The target is a DUF397 domain-containing protein, or possibly one domain of it: MGSPAWQKSSYSGSSNACVEVRAIAGVLELRESDEGEVVVRMAPLTFAALLQGARAGEFDHLTTSA

The starting design is an 83-residue minibinder: SNFNFDVEVVANPELSQREIIRRLFKRAVLLFRALARGIKSPGRRRHFKEFMTGFFRSMLRAAGVSPKIIRRQLRKFRREISQ

Structure prediction before any mutation:
């Protein structure tokens, strides 16, 4: 099996840098397109939690302010 | 609220800790901008800022960064995403 390709997920405005993501053997890897020497690895559930955090306001009415 | 994430950081062993920190900082900012673009409510946006601060902290801890440096980096991150 060859290595999976990196997929771009860019909101890079005025910059060439963007976050790239790929899945390998049940693990998600994240890097920056121009600085790939540091890779962050996490379980898919951890990445889902990150995405859910971006949507956390959906449930603000069920929680008290902290 | 302290958010914690289970992450691993894999880095070229020749990179200094300062370089690793700089790259993780940039990544956290890029992710914040990418994921926060649709957040319009100030309260939801404030909550997500805390959430992303926790993610950045988790990455720094996974990279072996000392608590003192982490605190400094978190202050810098909060300033960077304060808009």
């Amino acid at each position: 099996m060859g290595s999976p390709a990196w997929q771009k997920s860019s909101y890079s405005g005025s910059s060439n840098a963007c976050v790239e993501v790929r899945a390998i053997a049940g693990v998600l890897e994240l890097r920056e397109s121009d600085e790939g020497e540091v890779v962050v690895r996490m379980a898919p559930l951890t990445f889902a939690a990150l995405l859910q955090g971006a949507r956390a306001g959906e449930f603000d009415h069920l929680t008290t302010s902290a | 609220s302290n958010f914690n994430f289970d992450v691993e950081v894999v880095a070229n062993p020749e990179l200094s800790q300062r370089e690793i920190i700089r790259r993780l900082f940039k990544r956290a900012v890029l992710l914040f901008r990418a994921l926060a673009r649709g957040i319009k409510s100030p309260g939801r946006r404030r909550h997500f800022k805390e959430f992303m601060t926790g993610f950045f902290r988790s990455m720094l801890r996974a990279a072996g960064v000392s608590p003192k440096i982490i605190r400094r980096q978190l202050r810098k991150f909060r300033r960077e995403i304060s808009q």

The site spans an exposed target strand (V38 to M42), an acidic stretch (E32, D34, E35 and E37) and a helical face running from T46 to A54. The binder pairs a strand with the target's and lays two helices over the surface beside it. Every structure and binding outcome here comes from a prediction, with nothing measured in the lab. All mutations are in the binder, and each variant is compared with the best design so far.

Q: What happens with I to E at position 20, R to P at 23 and L to V at 24?

A: Binding is predicted to weaken sharply, with no reliable pose. All three first-helix residues originally lie by target V38, and R23 forms a salt bridge with target E37. Proline may disrupt the helix, though its effect is not isolated.

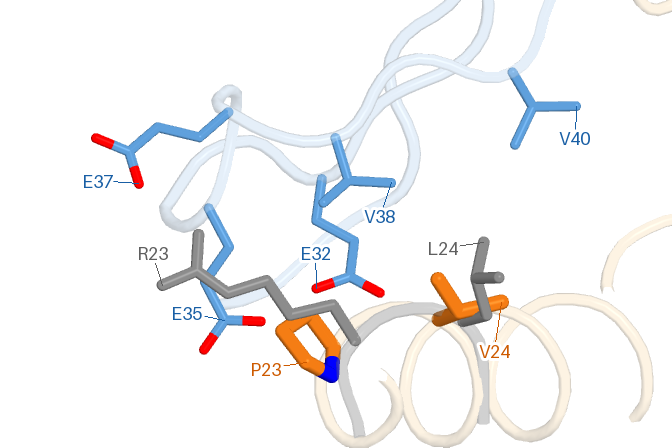
R to P at 23 and L to V at 24, overlaid on the earlier pose near target E35, E37 and V38, with old side chains gray, new ones orange and target residues blue. Here and below, any dashes link polar atoms that lie close in one sampled model; the discussion ignores those that don't recur across predictions.

Q: How about S to D at position 1, L to R at 15 and L to V at 35?

A: Predicted binding weakens, and the placement is uncertain. S1 has no lasting contact to lose, while loop residue L15 rests on target E37. L35, in the first helix, meets target L50, L51 and A54, a greasy patch that the shorter valine may struggle to reach.

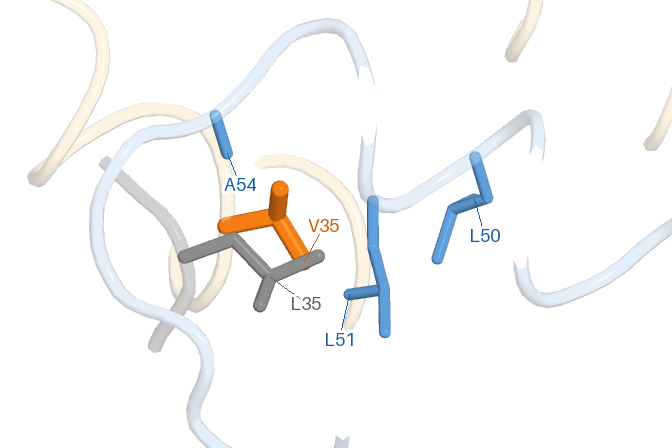
L to V at 35, with target L50, L51 and A54.

Q: What does L to E at both positions 24 and 31 do?

A: The model predicts much weaker binding and cannot settle on a pose. The leucines sit against target V38 and against target V19 and L30, respectively. Burying charges on such nonpolar surfaces is probably costly.

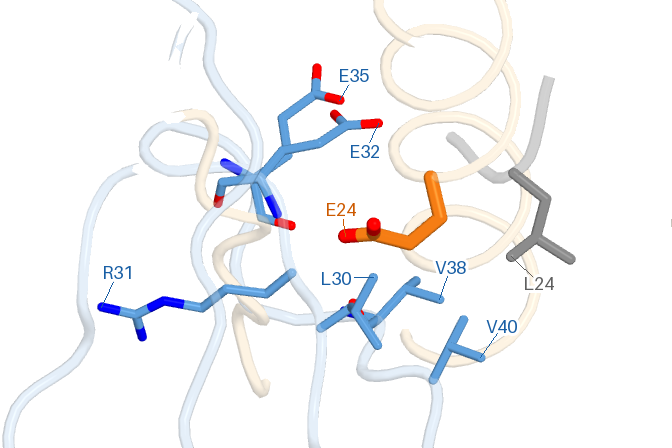
L to E at 24, overlaid on the earlier pose near target V38 and V40.

Q: And E to H at position 8, A to S at 11 and F to H at 55?

A: This is predicted to weaken binding greatly, leaving no trustworthy pose. On the binder's strand, E8 pairs with target R41 and A11 grazes target E37 and V38. F55, in the second helix, covers target M42 and L50, which a polar histidine likely suits less well.

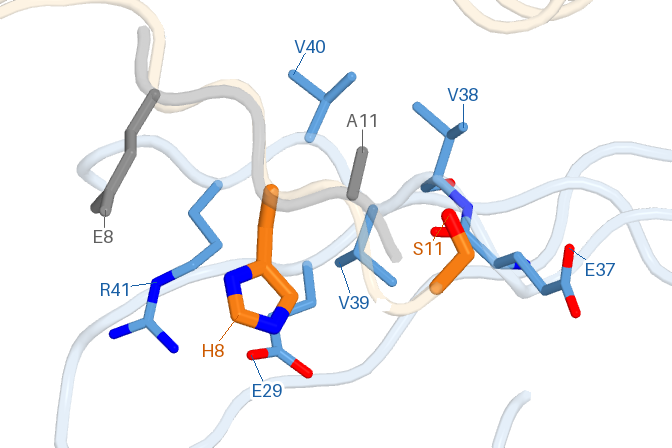
E to H at 8 and A to S at 11, overlaid on the earlier pose along target E37 to R41.

Q: What about R to A at position 23, R to K at 37 and I to V at 39?

A: The trio is predicted to strengthen binding and becomes the best design so far. A23 gives up the salt bridge to target E37 but still touches target V38. K37 keeps the contact with target Y11, and loop residue V39 only brushes target A54. Binder R27 gains a hydrogen bond to the backbone of target E35, while other salt bridges disappear. Alanine may let the helix seat better, but the contacts give no clear explanation.

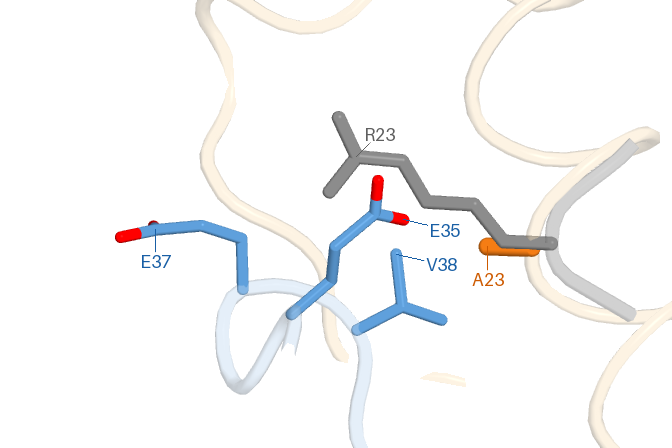
R to A at 23, with target E35, E37 and V38.

Q: How does F to L at position 5 fare alongside E to R at 8?

A: Binding is expected to weaken. Loop residue 5 keeps target T46 but loses L50. R8 retains the backbone hydrogen bond to target R41 but loses glutamate's packing and salt bridge, and the like charges may repel.

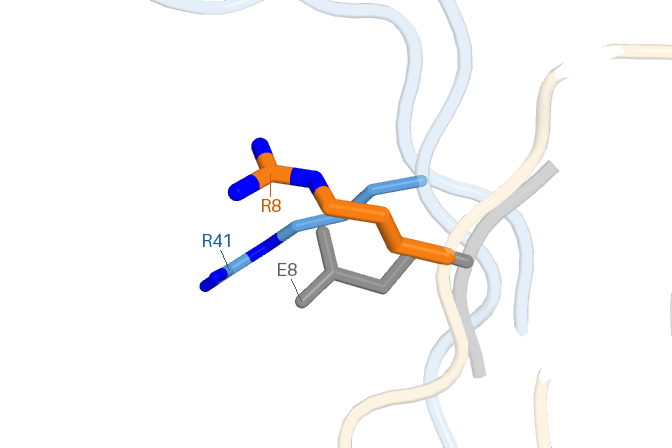
E to R at 8, with target R41.

Q: What follows from F to Y at position 5, E to K at 8 and R to D at 27?

A: Predicted binding falls steeply. Y5 also loses target L50, and K8 again puts a positive charge by target R41. In the first helix, D27 trades arginine's hydrogen bonds to the target backbone at E35 and V38 for one at E32. An acid is plausibly unwelcome among these glutamates.

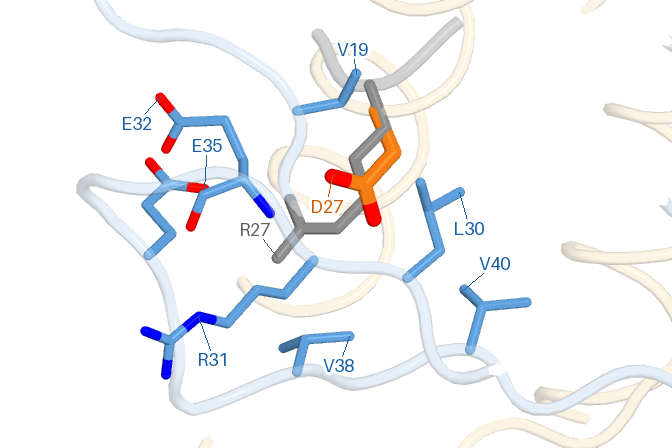
R to D at 27, with target L30, R31, E32, E35 and V38.

Q: What about L to M at position 24, K to I at 37 and F to L at 55?

A: The variant is predicted to bind far more weakly, with no dependable pose. Beforehand, L24 skims target V38 and V40, K37 rests on target Y11, and F55 covers target M42 and L50. All three replacements are hydrophobic, so greasiness alone seems insufficient.

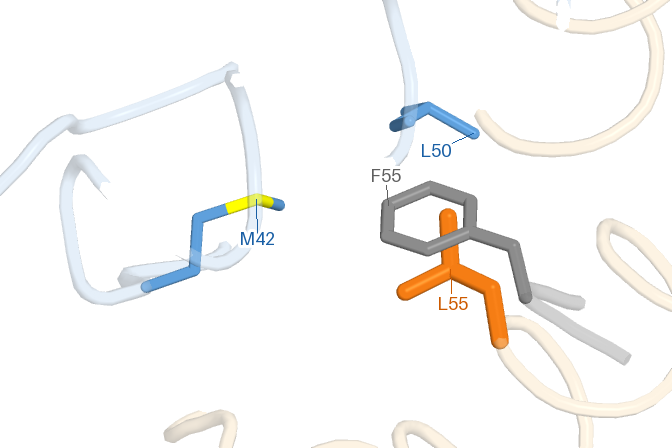
F to L at 55, with target M42 and L50.

Q: And V to Q at position 39 with F to L at 55?

A: This pair is predicted to weaken binding. Q39 gains packing and a hydrogen bond to the backbone of target A54, but L55 no longer holds any steady target contact. Reaching target M42 and L50 probably takes the larger phenylalanine ring.

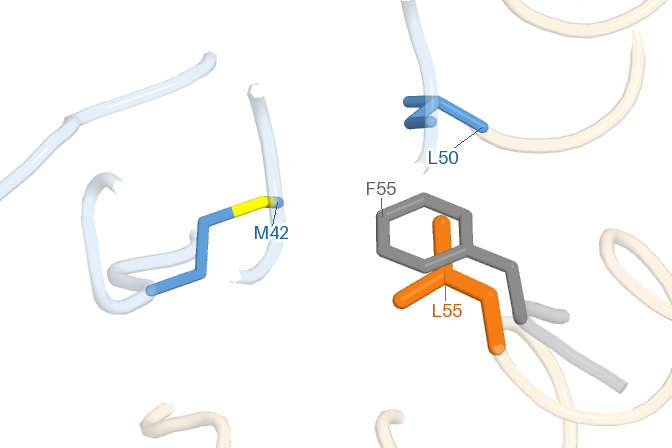
F to L at 55, beside target M42 and L50.

Q: What comes of L to S at position 15 and L to Q at 30?

A: A large loss of binding is predicted, and the pose is unresolved. L15 had rested on target E37, and the first helix's L30 on target A17, C18, V19 and E32. Polar replacements likely give up useful hydrophobic burial.

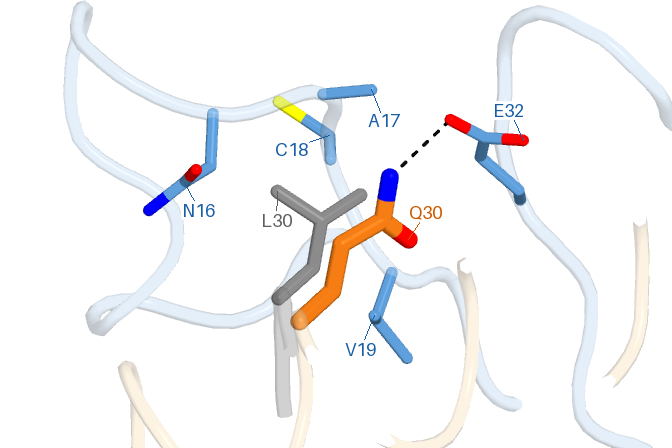
L to Q at 30, with target A17, C18, V19 and E32.

Q: How about V to I at position 10, A to F at 34 and K to F at 37?

A: Modelled binding weakens. I10 preserves the backbone pairing with target V39 and the contact with target R41. In the first helix, F34 meets target S9, where alanine only grazed S9 and Y11, but F37 loses lysine's contact with target Y11. The rings may fit this edge poorly.

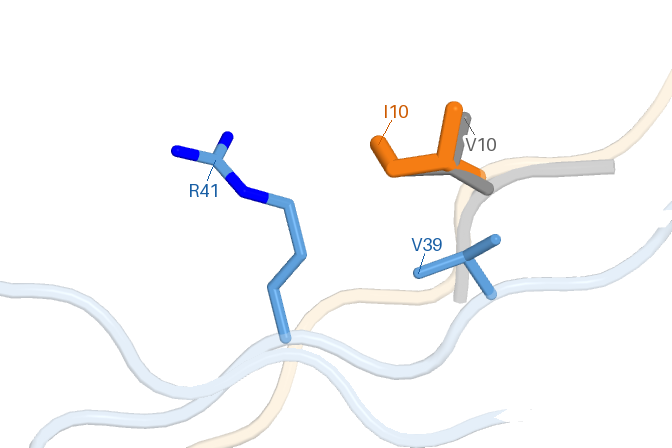
V to I at 10, with target V39 and R41.

Q: What happens with E to T at position 8, V to I at 39 and F to M at 51?

A: Predicted binding strengthens, making this the best design so far. T8 keeps the backbone bond to target R41 without the salt bridge, and threonine generally suits strands. The restored I39 sits against target A54 again. M51, in the second helix, holds target L50 and G53 while releasing A49, and binder L31 gains target F47. No one mutation can claim the gain.

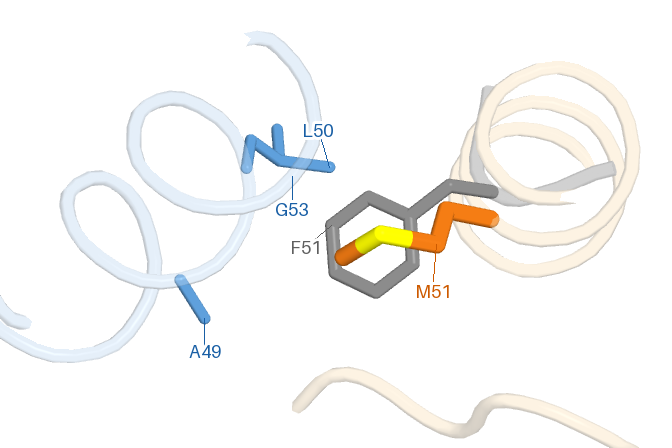
F to M at 51, with target A49, L50 and G53.

Q: What do K to G at position 26 and L to I at 30 do?

A: They are predicted to weaken binding. G26 loses the salt bridge to target E32, while I30 keeps leucine's contacts and adds target V19. Binder L31 slips off target F47. Glycine may loosen the first helix, although isoleucine could share the blame.

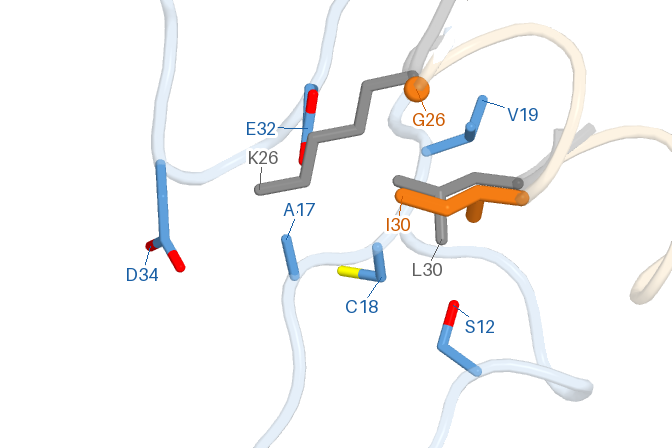
K to G at 26 and L to I at 30, with target A17, C18, V19 and E32.

Q: And L to I at position 24 with L to Y at 31?

A: Binding is predicted to weaken substantially. I24 loses leucine's faint contacts, while Y31 adds target L50 to V19, L30 and F47. Binder R27 loses target L30, and binder L30 loses target C18, so the bulky tyrosine may displace its neighbors. Yet every variant that changes L24 also fares badly, so that leucine may matter too.

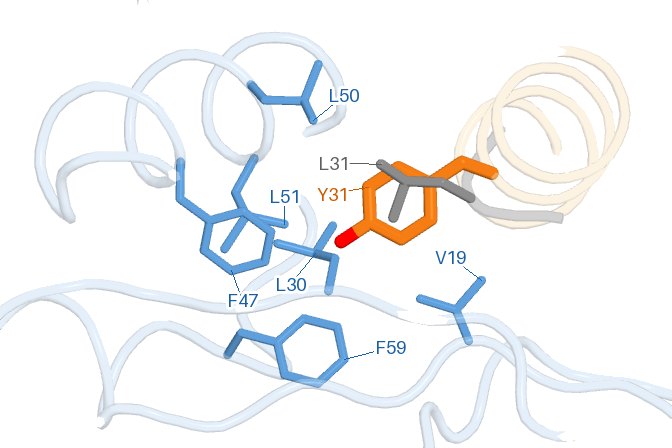
L to Y at 31, with target V19, L30, F47 and L50.

Q: What about R to I at position 27 and A to I at 34?

A: The pair is predicted to strengthen binding and is carried forward. I27 sheds arginine's hydrogen bonds and its salt bridge to target E35, yet still lies against target L30, R31 and E32. I34 contacts target V19 in place of Y11. Binder R22 now pairs with target E35, and binder I20 reaches target V38. Nonpolar packing may outweigh the lost polar bonds.

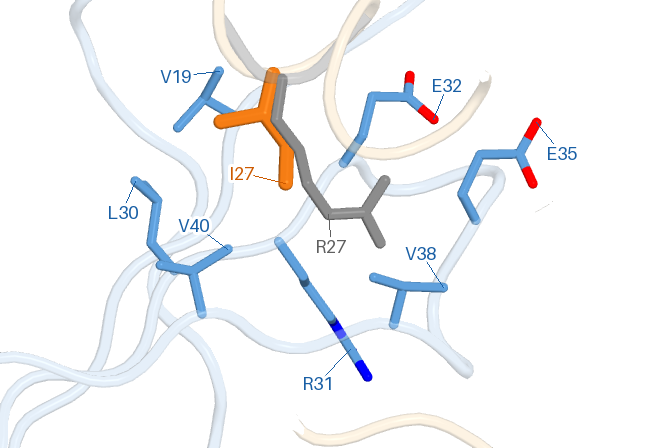
R to I at 27, with target L30, R31, E32 and E35.

Q: How do N to G at position 12, L to I at 15 and I to V at 34 fare?

A: Predicted binding is essentially unchanged, and the mutations are not kept. Loop residue G12 retains its backbone bond to target E37 without asparagine's packing, I15 still touches that glutamate, and V34 meets target S9 instead of V19. These positions appear to have some latitude.

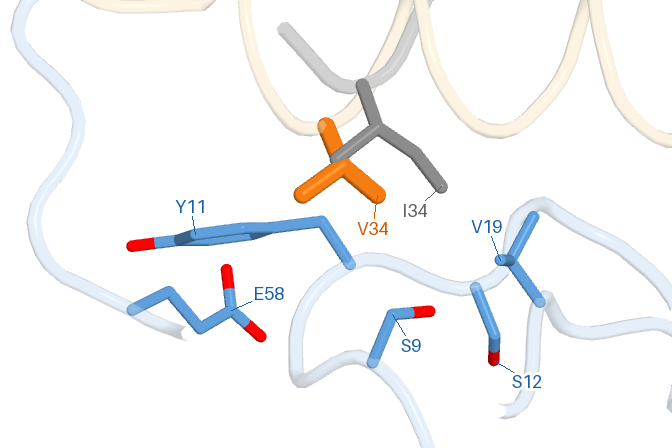
I to V at 34, with target S9, Y11 and V19.

Q: What does N to Y at position 12 do alongside A to F at 23?

A: Weaker binding is predicted. Y12 still meets target E37, and F23 still meets target E35 and V38. However, binder A11 and I20 lose target V38, and binder R22 loses its salt bridge to target E35. The added bulk may pry this region apart.

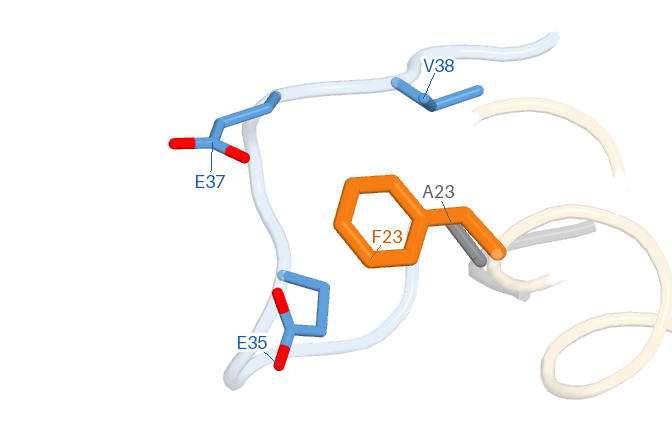
A to F at 23, with target E35, E37 and V38.

The best design overall carries T8, A23, I27, I34, K37 and M51, with position 39 back at isoleucine. It has a confidently modelled interface and is predicted to bind far more strongly than the start.

Its sequence is: SNFNFDVTVVANPELSQREIIRALFKIAVLLFRILAKGIKSPGRRRHFKEMMTGFFRSMLRAAGVSPKIIRRQLRKFRREISQ

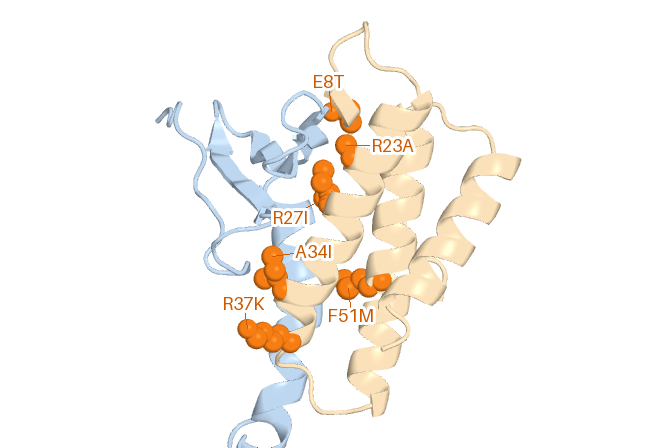
The final complex, with the target pale blue, the binder pale orange and side chains that differ from the start as orange spheres.

So what does this target want? The predictions favor a binder whose positions 8, 10 and 12 pair through the backbone with target R41, V39 and E37, with threonine suiting position 8. They favor well-fitted hydrophobic side chains over the neighboring surface: phenylalanine at 5 and 55 by target L50, methionine at 51, leucine at 24, 30, 31 and 35, and isoleucine at 27 and 39. Position 34 takes isoleucine or valine. Near the target's acidic stretch, they favor a small residue at 23 with positive charges at 22 and 26.

Because mutations always come in groups, the warnings are inferences. The predictions disfavor positive charge at 8, an acid at 27, polar residues at 30, 31 or 55, added rings at 23, 31 or 34, and proline or glycine within the first helix.